Mutating a nanobody against an Actinoplanes response regulator

The target is a response regulator from Actinoplanes, possibly a single domain of it: MADILVAENVLDLQDVLRRLFQRARHEVRVTGNGTDTLEQALEQAPDLLVMNPALPEIDGLEVCRRLRADLRTRDVPILILSVHQYPAEKDAARQAGADEYLGKPFHPAELLSRARVLLARNTG

The starting nanobody, numbered sequentially rather than by an antibody scheme: QVQLQESGGGLVQAGGSLRLSCAASGNIFNIFIIGWYRQAPGKEREFVAGIILEFDRYADSVKGRFTISRDNAKNTVYLQMNSLKPEDTAVYYCAARTWYSPDFYWGQGTQVTVSS

All structures and binding effects described here are predicted by computer, and none has been measured in a lab.

Mutant 1. Arg97→Ile changes a residue in the nanobody's CDR3 loop that only grazes the target's Val10. The modelled interaction gets weaker, so the starting design remains the parent. The mutant cannot be placed reliably on the target, and the old, faint contact does little to explain the loss.

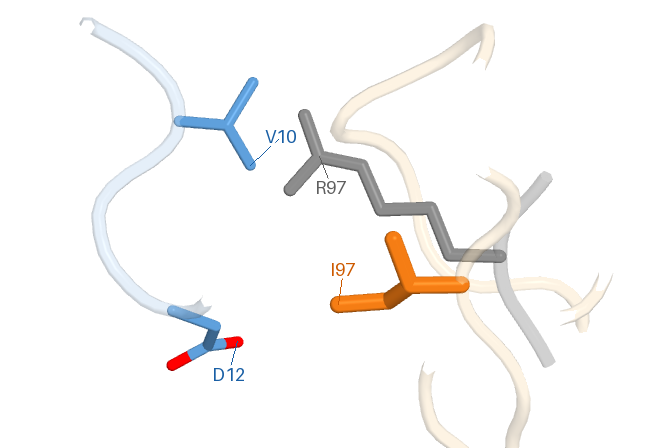
Arg97→Ile near target Val10 and Asp12, with the old side chain gray, the new one orange and target residues blue. Throughout, dashed lines are the polar contacts of just the one model drawn; the description keeps to bonds found in a majority of the models.

Mutant 2. Leu53→Trp enlarges a CDR2 side chain that rests against the target's Val16 and Phe106. Predicted binding is about the same, and the parent stays. Tryptophan also reaches target Leu17 and Pro108, and binder Asp56 gains a backbone hydrogen bond to target Arg19. Binder Glu54 loses its contact with Pro108, however, so gains and losses may cancel.

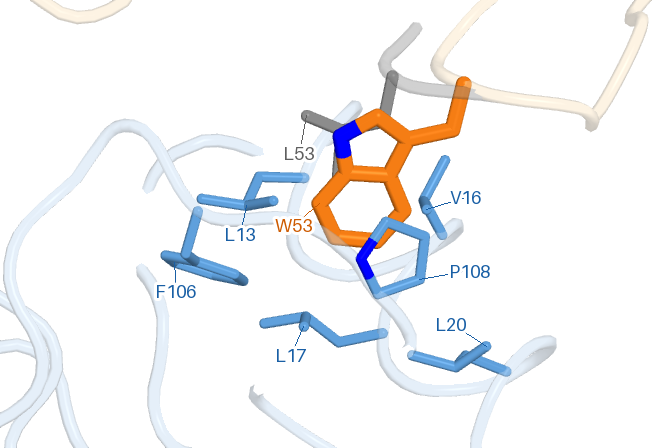
Leu53→Trp among target Val16, Leu17, Phe106 and Pro108.

Mutant 3. Trp99→Gln replaces a CDR3 ring that lies against target Leu13, Lys104, Pro105 and Phe106. This is a far poorer predicted binder, with no dependable binding position. A smaller, polar glutamine probably cannot cover this mostly nonpolar patch the way a broad indole ring does.

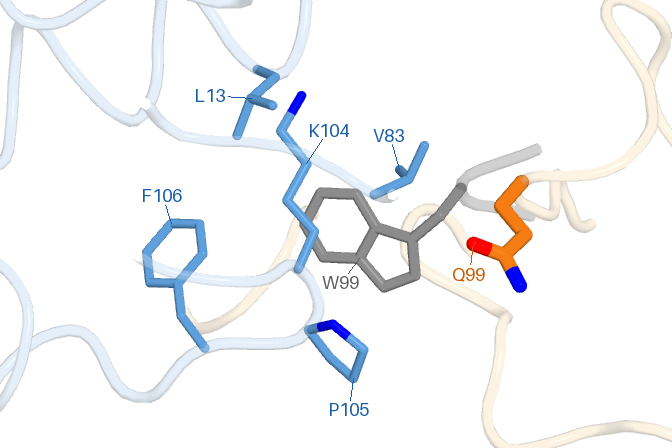
Trp99→Gln laid onto the parent's pose, by target Leu13, Lys104, Pro105 and Phe106.

Mutant 4. Asp56→Thr removes a negative charge from CDR2, at a residue that just brushes target Arg19. It comes out ahead in the prediction and becomes the parent. Threonine makes no lasting contact with the target, so the contacts do not explain the gain; an effect on loop shape is one possibility.

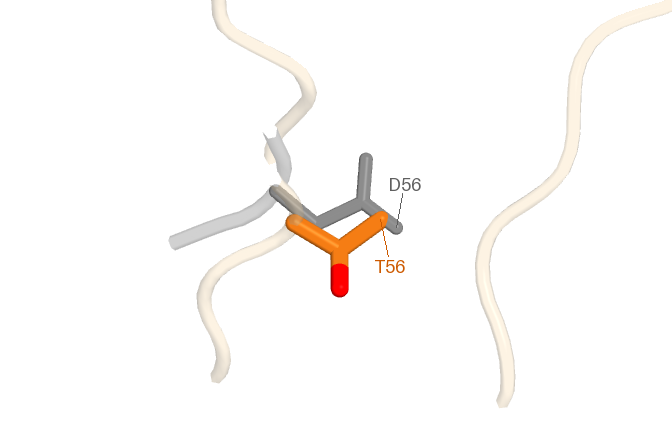
Asp56→Thr, with no target residue near enough to draw.

Mutant 5. Phe29→Ser takes away a CDR1 ring that sits against target Pro105 and His107. The modelled interaction weakens, and the mutation is dropped. The mutant's placement is uncertain, but the ring may help hold this parent against that target loop in a way a small, polar serine cannot.

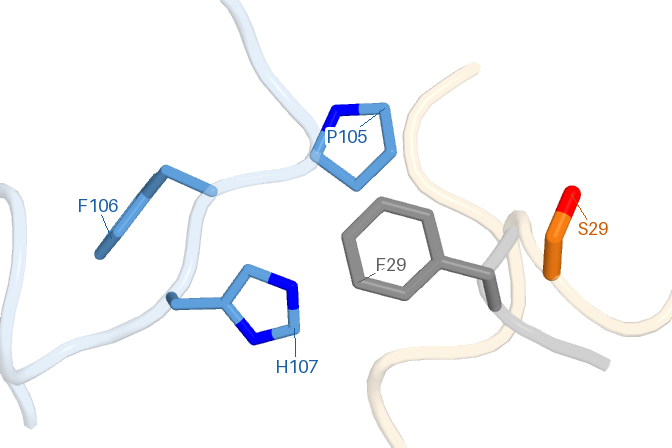
Phe29→Ser laid onto the parent's pose, beside target Pro105, Phe106 and His107.

Mutant 6. Glu54→Asp shortens a CDR2 acid that, in this parent, forms a salt bridge with target Arg23 and leans on target Pro108. The mutant comes out behind in the prediction. Aspartate lacks the bridge and only skims Pro108, suggesting that here the shorter side chain has too little reach.

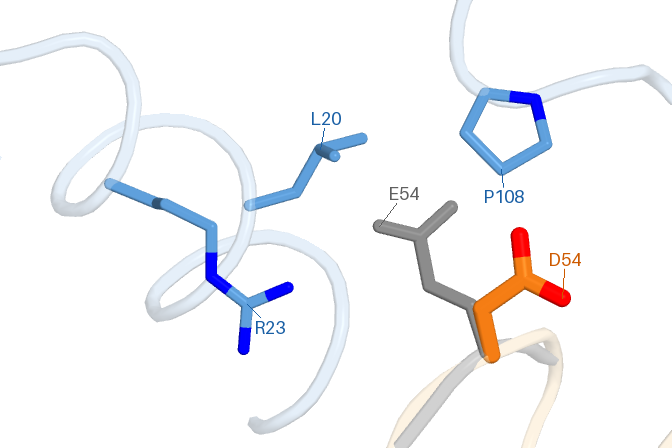
Glu54→Asp near target Leu20, Arg23 and Pro108.

Mutant 7. Arg57→Phe puts an aromatic ring at a CDR2 position with no consistent target contact in this parent. The result is a poorer predicted binder, even though phenylalanine settles against target Val16 and Arg19. Arg57 pairs with target Asp12 in the starting design, so its charge may be worth more than the added packing.

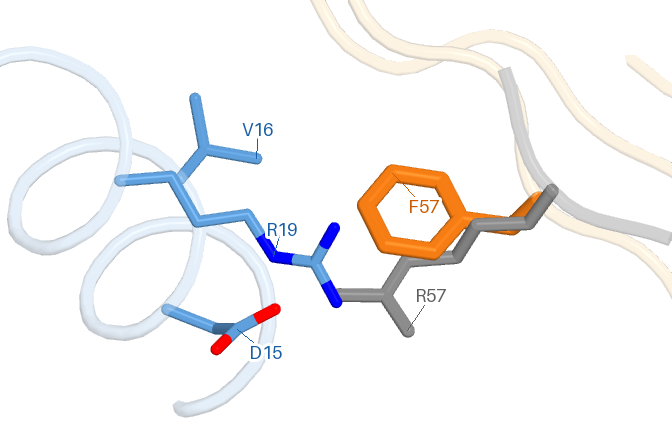
Arg57→Phe beside target Asp15, Val16 and Arg19.

Mutant 8. Phe29→Leu + Trp99→Phe + Tyr100→Pro alters aromatic residues in CDR1 and CDR3. On the target, Phe29 meets Pro105 and His107, Trp99 covers Leu13 and Lys104 through Phe106, and Tyr100 touches Val83. The modelled interaction gets much weaker, and no trustworthy arrangement emerges. Smaller side chains and proline's constraint on the backbone could both contribute, but their effects cannot be separated.

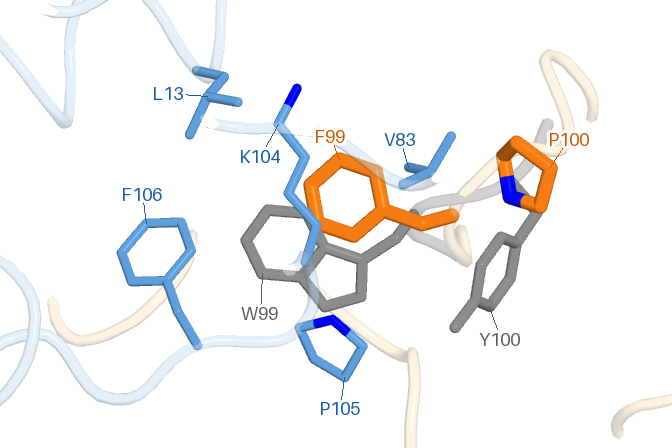
Trp99→Phe + Tyr100→Pro laid onto the parent's pose, near target Leu13, Val83, Pro105 and Phe106.

Mutant 9. Phe32→Leu + Ile34→Met + Leu53→Trp spans CDR1 and CDR2. Phe32 touches target Asp12 and Leu13, Ile34 has no stable target contact, and Leu53 meets target Val16 and Phe106. This is a better predicted binder, and all three mutations carry forward. Leu32 keeps the Leu13 contact, Trp53 adds target Pro108 as binder Glu54 leaves it, and binder Thr56 gains a backbone hydrogen bond to target Arg19. Tryptophan alone makes little difference in mutant 2, so the gain may depend on its companions or on Thr56.

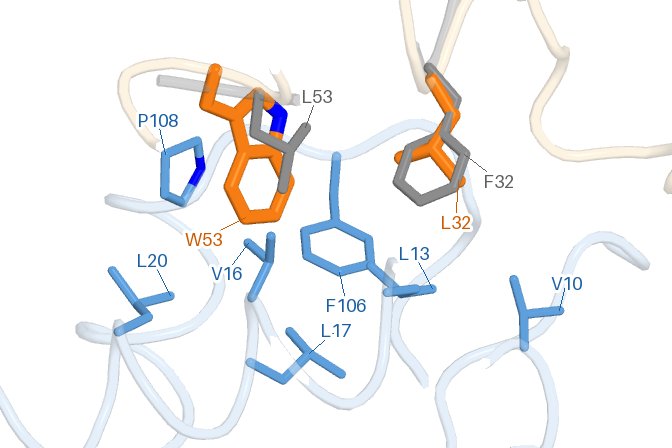
Leu53→Trp + Phe32→Leu with target Leu13, Val16, Phe106 and Pro108.

Mutant 10. Ile52→Ser + Phe55→His makes CDR2 more polar. Ile52 lies against target Asp12 and Val16, while Phe55 nestles among target Val16, Arg19, Leu20 and Arg23. The mutant falls far behind in the prediction, and its position on the target is unresolved. Lost hydrophobic packing along this helix is the likely cause, though either mutation could be responsible.

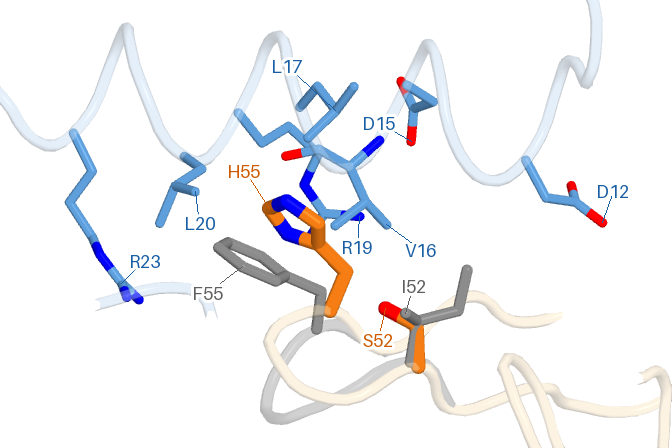
Phe55→His + Ile52→Ser laid onto the parent's pose, along target Asp12, Val16, Arg19, Leu20 and Arg23.

Mutant 11. Trp53→Phe shrinks the ring that touches target Val16, Phe106 and Pro108. The modelled interaction gets weaker, so tryptophan stays. Phenylalanine reaches the same residues, but binder Leu32 loses touch with target Leu13. The larger ring may fill this space more completely in the current parent.

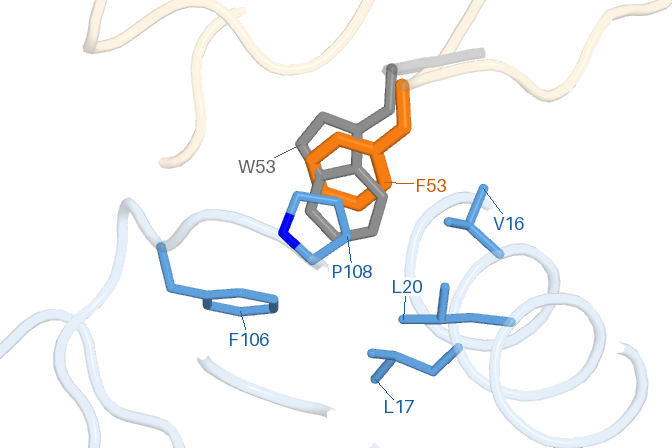
Trp53→Phe among target Val16, Leu17, Leu20, Phe106 and Pro108.

Mutant 12. Leu32→Ile + Thr56→Asn + Arg57→Ile changes residues that respectively touch target Leu13, make a backbone hydrogen bond to target Arg19 and form a salt bridge with target Asp12. The combination is a much poorer predicted binder, with no reliable placement. Isoleucine cannot replace the charge pairing, which may matter, but the other mutations could share the blame.

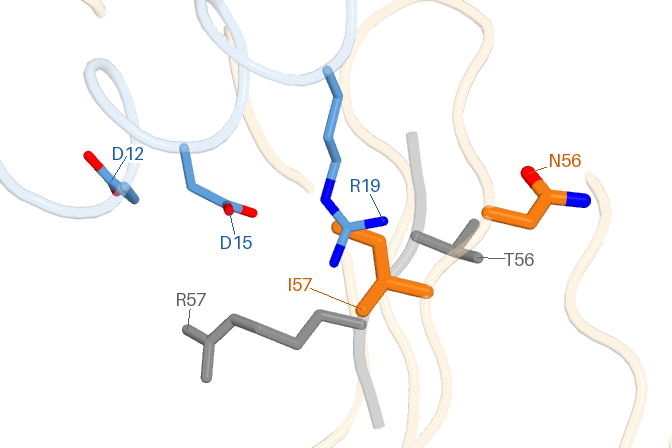
Arg57→Ile + Thr56→Asn near target Asp12, Asp15 and Arg19.

Mutant 13. Phe29→Ser + Glu54→Asp combines the mutations of mutants 5 and 6. Phe29 now only grazes target Pro105, and Glu54 lies against target Arg23 in a salt bridge. The modelled interaction gets stronger, making this the new parent. Ser29 still brushes Pro105 and Asp54 keeps the bridge, while binder Leu32 slips off target Leu13. Each mutation alone sets back an earlier parent, whose packing at these positions has since changed. That may make them tolerable now, but the contacts do not explain the gain.

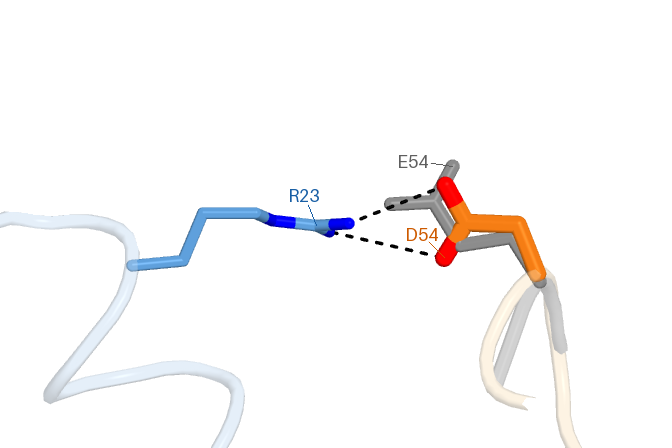
Glu54→Asp beside target Arg23.

Mutant 14. Ile33→Tyr enlarges a CDR1 residue that rests on target Asp12. The mutant comes out ahead in the prediction and takes over as parent. Tyrosine itself hardly touches Asp12, but binder Arg97 replaces binder Arg57 as that acid's salt-bridge partner, and binder Leu32 returns to target Leu13. The benefit therefore seems indirect, arising from how the neighbors settle.

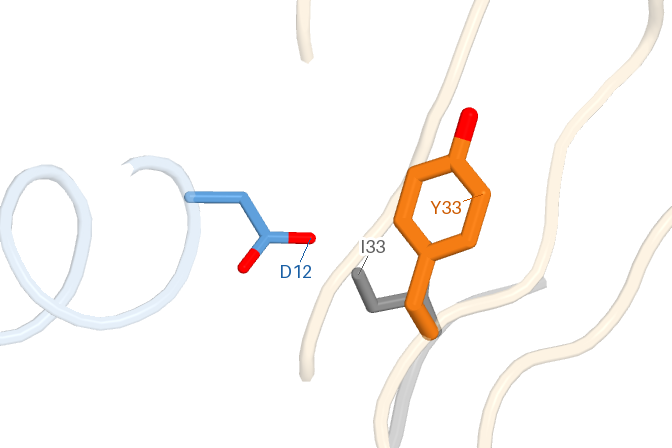
Ile33→Tyr beside target Asp12.

Mutant 15. Tyr33→Asn + Asp54→Glu + Phe55→Leu changes residues facing the target helix. There, Tyr33 skims Asp12, Asp54 pairs with Arg23, and Phe55 covers Val16, Arg19, Leu20 and Arg23. The modelled interaction becomes far weaker. Asn33 gains a hydrogen bond to Asp12, but Glu54 holds no steady contact and Leu55 misses Leu20 and Arg23. Letting go of that end of the helix probably outweighs the new bond.

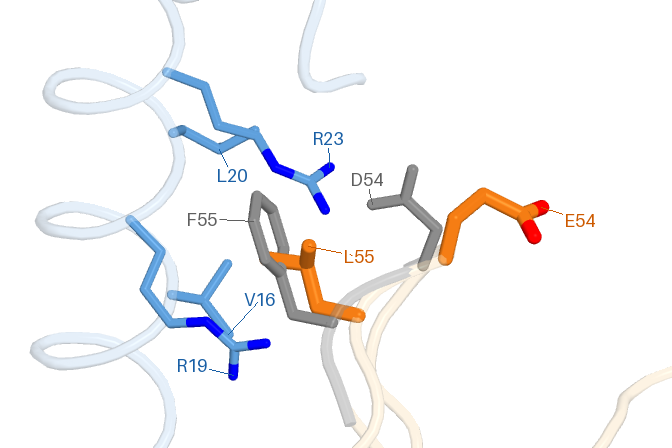
Phe55→Leu + Asp54→Glu with target Val16, Arg19, Leu20 and Arg23.

Mutant 16. Arg57→Glu + Arg97→Ile replaces one arginine with no persistent target contact and another that bridges to target Asp12. This mutant lands far behind in the prediction and cannot be positioned with confidence. Plausibly, it removes both arginines seen to partner Asp12 while bringing a repelling negative charge nearby.

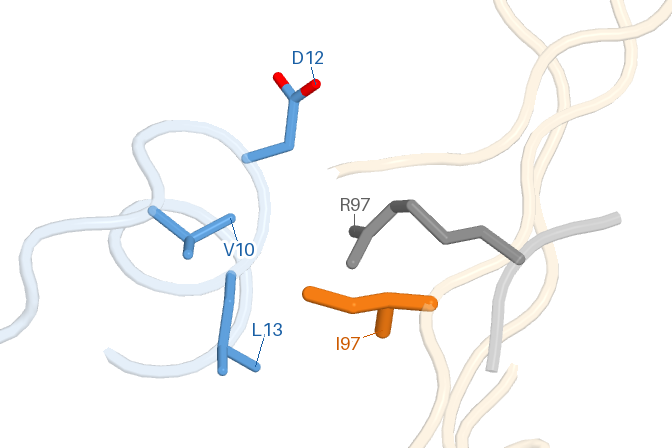
Arg97→Ile near target Val10, Asp12 and Leu13.

Mutant 17. Ser29→Trp + Asp54→Glu + Tyr100→Phe involves every CDR. Ser29 grazes target Pro105, Asp54 pairs with target Arg23, and Tyr100 rests on target Val83. The prediction is essentially level, and the parent is kept. Trp29 lies against target Pro105 and His107, Glu54 keeps the bridge and adds packing, and Phe100 touches both Val83 and Pro105. Extra contacts evidently need not strengthen predicted binding.

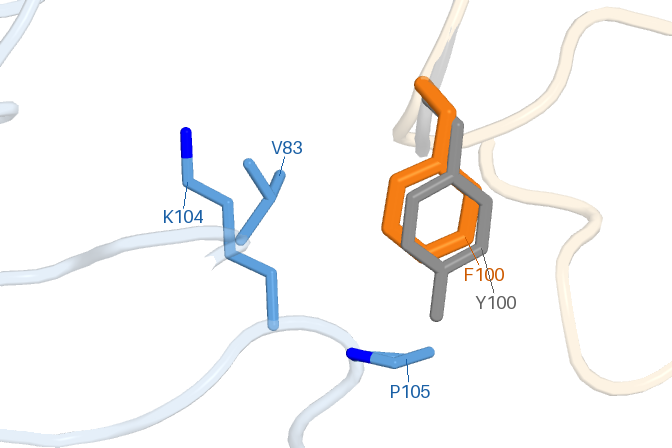
Tyr100→Phe beside target Val83, Lys104 and Pro105.

Mutant 18. Leu32→Phe + Arg97→Gln swaps the leucine touching target Leu13 and the arginine paired with target Asp12. The outcome is a far poorer predicted binder. Phe32 only skims target Val10 and Leu13, and Gln97 merely brushes Val10. Binder Arg57 resumes the bridge to Asp12, which apparently cannot make up for the looser packing, the loss of Arg97, or both.

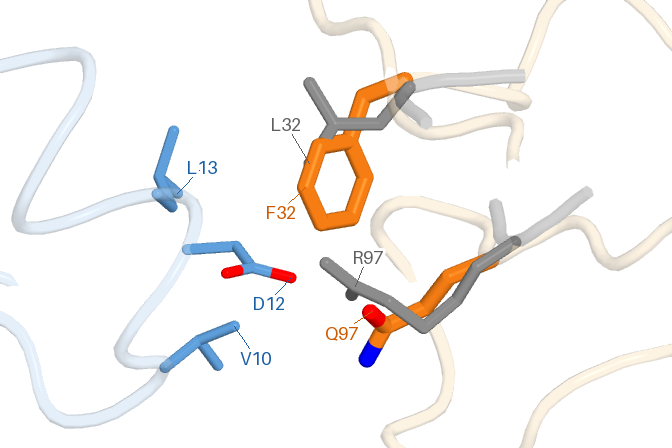
Arg97→Gln + Leu32→Phe near target Val10, Asp12 and Leu13.

The best design overall is mutant 14, which carries Phe29→Ser + Phe32→Leu + Ile33→Tyr + Ile34→Met + Leu53→Trp + Glu54→Asp + Asp56→Thr. It is a far better predicted binder than the starting nanobody, and its interface is modelled with confidence.

Its sequence: QVQLQESGGGLVQAGGSLRLSCAASGNISNILYMGWYRQAPGKEREFVAGIIWDFTRYADSVKGRFTISRDNAKNTVYLQMNSLKPEDTAVYYCAARTWYSPDFYWGQGTQVTVSS

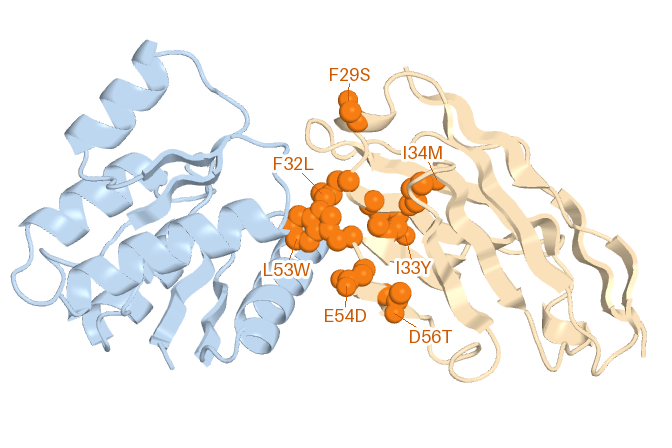
The whole final complex, with the target pale blue, the binder pale orange and side chains that differ from the start as orange spheres.

What does this target want from a binder? The predictions favor large hydrophobic side chains over its helix and the neighboring loop. Binder Trp99 covers target Leu13 and Lys104 through Phe106, while binder Trp53 spans target Val16, Leu17, Phe106 and Pro108. The binder's Leu32, Ile52 and Phe55 line the helix, and its aromatic residue at position 100 meets target Val83.

Around that core, the predictions favor complementary charges: binder Arg97 against target Asp12, and an acid at binder position 54 against target Arg23. Binder Thr56 adds a backbone hydrogen bond to target Arg19, and binder Tyr33 appears to help indirectly.

Designs fare worse in the predictions when they shrink the core side chains or make them polar, or when they give up the binder's Arg57 or Arg97. Added packing alone is no guarantee of progress. The preferred size at binder positions 29 and 54 depends on the surrounding sequence, so a mutation that falls behind in one parent can be worth testing again in another.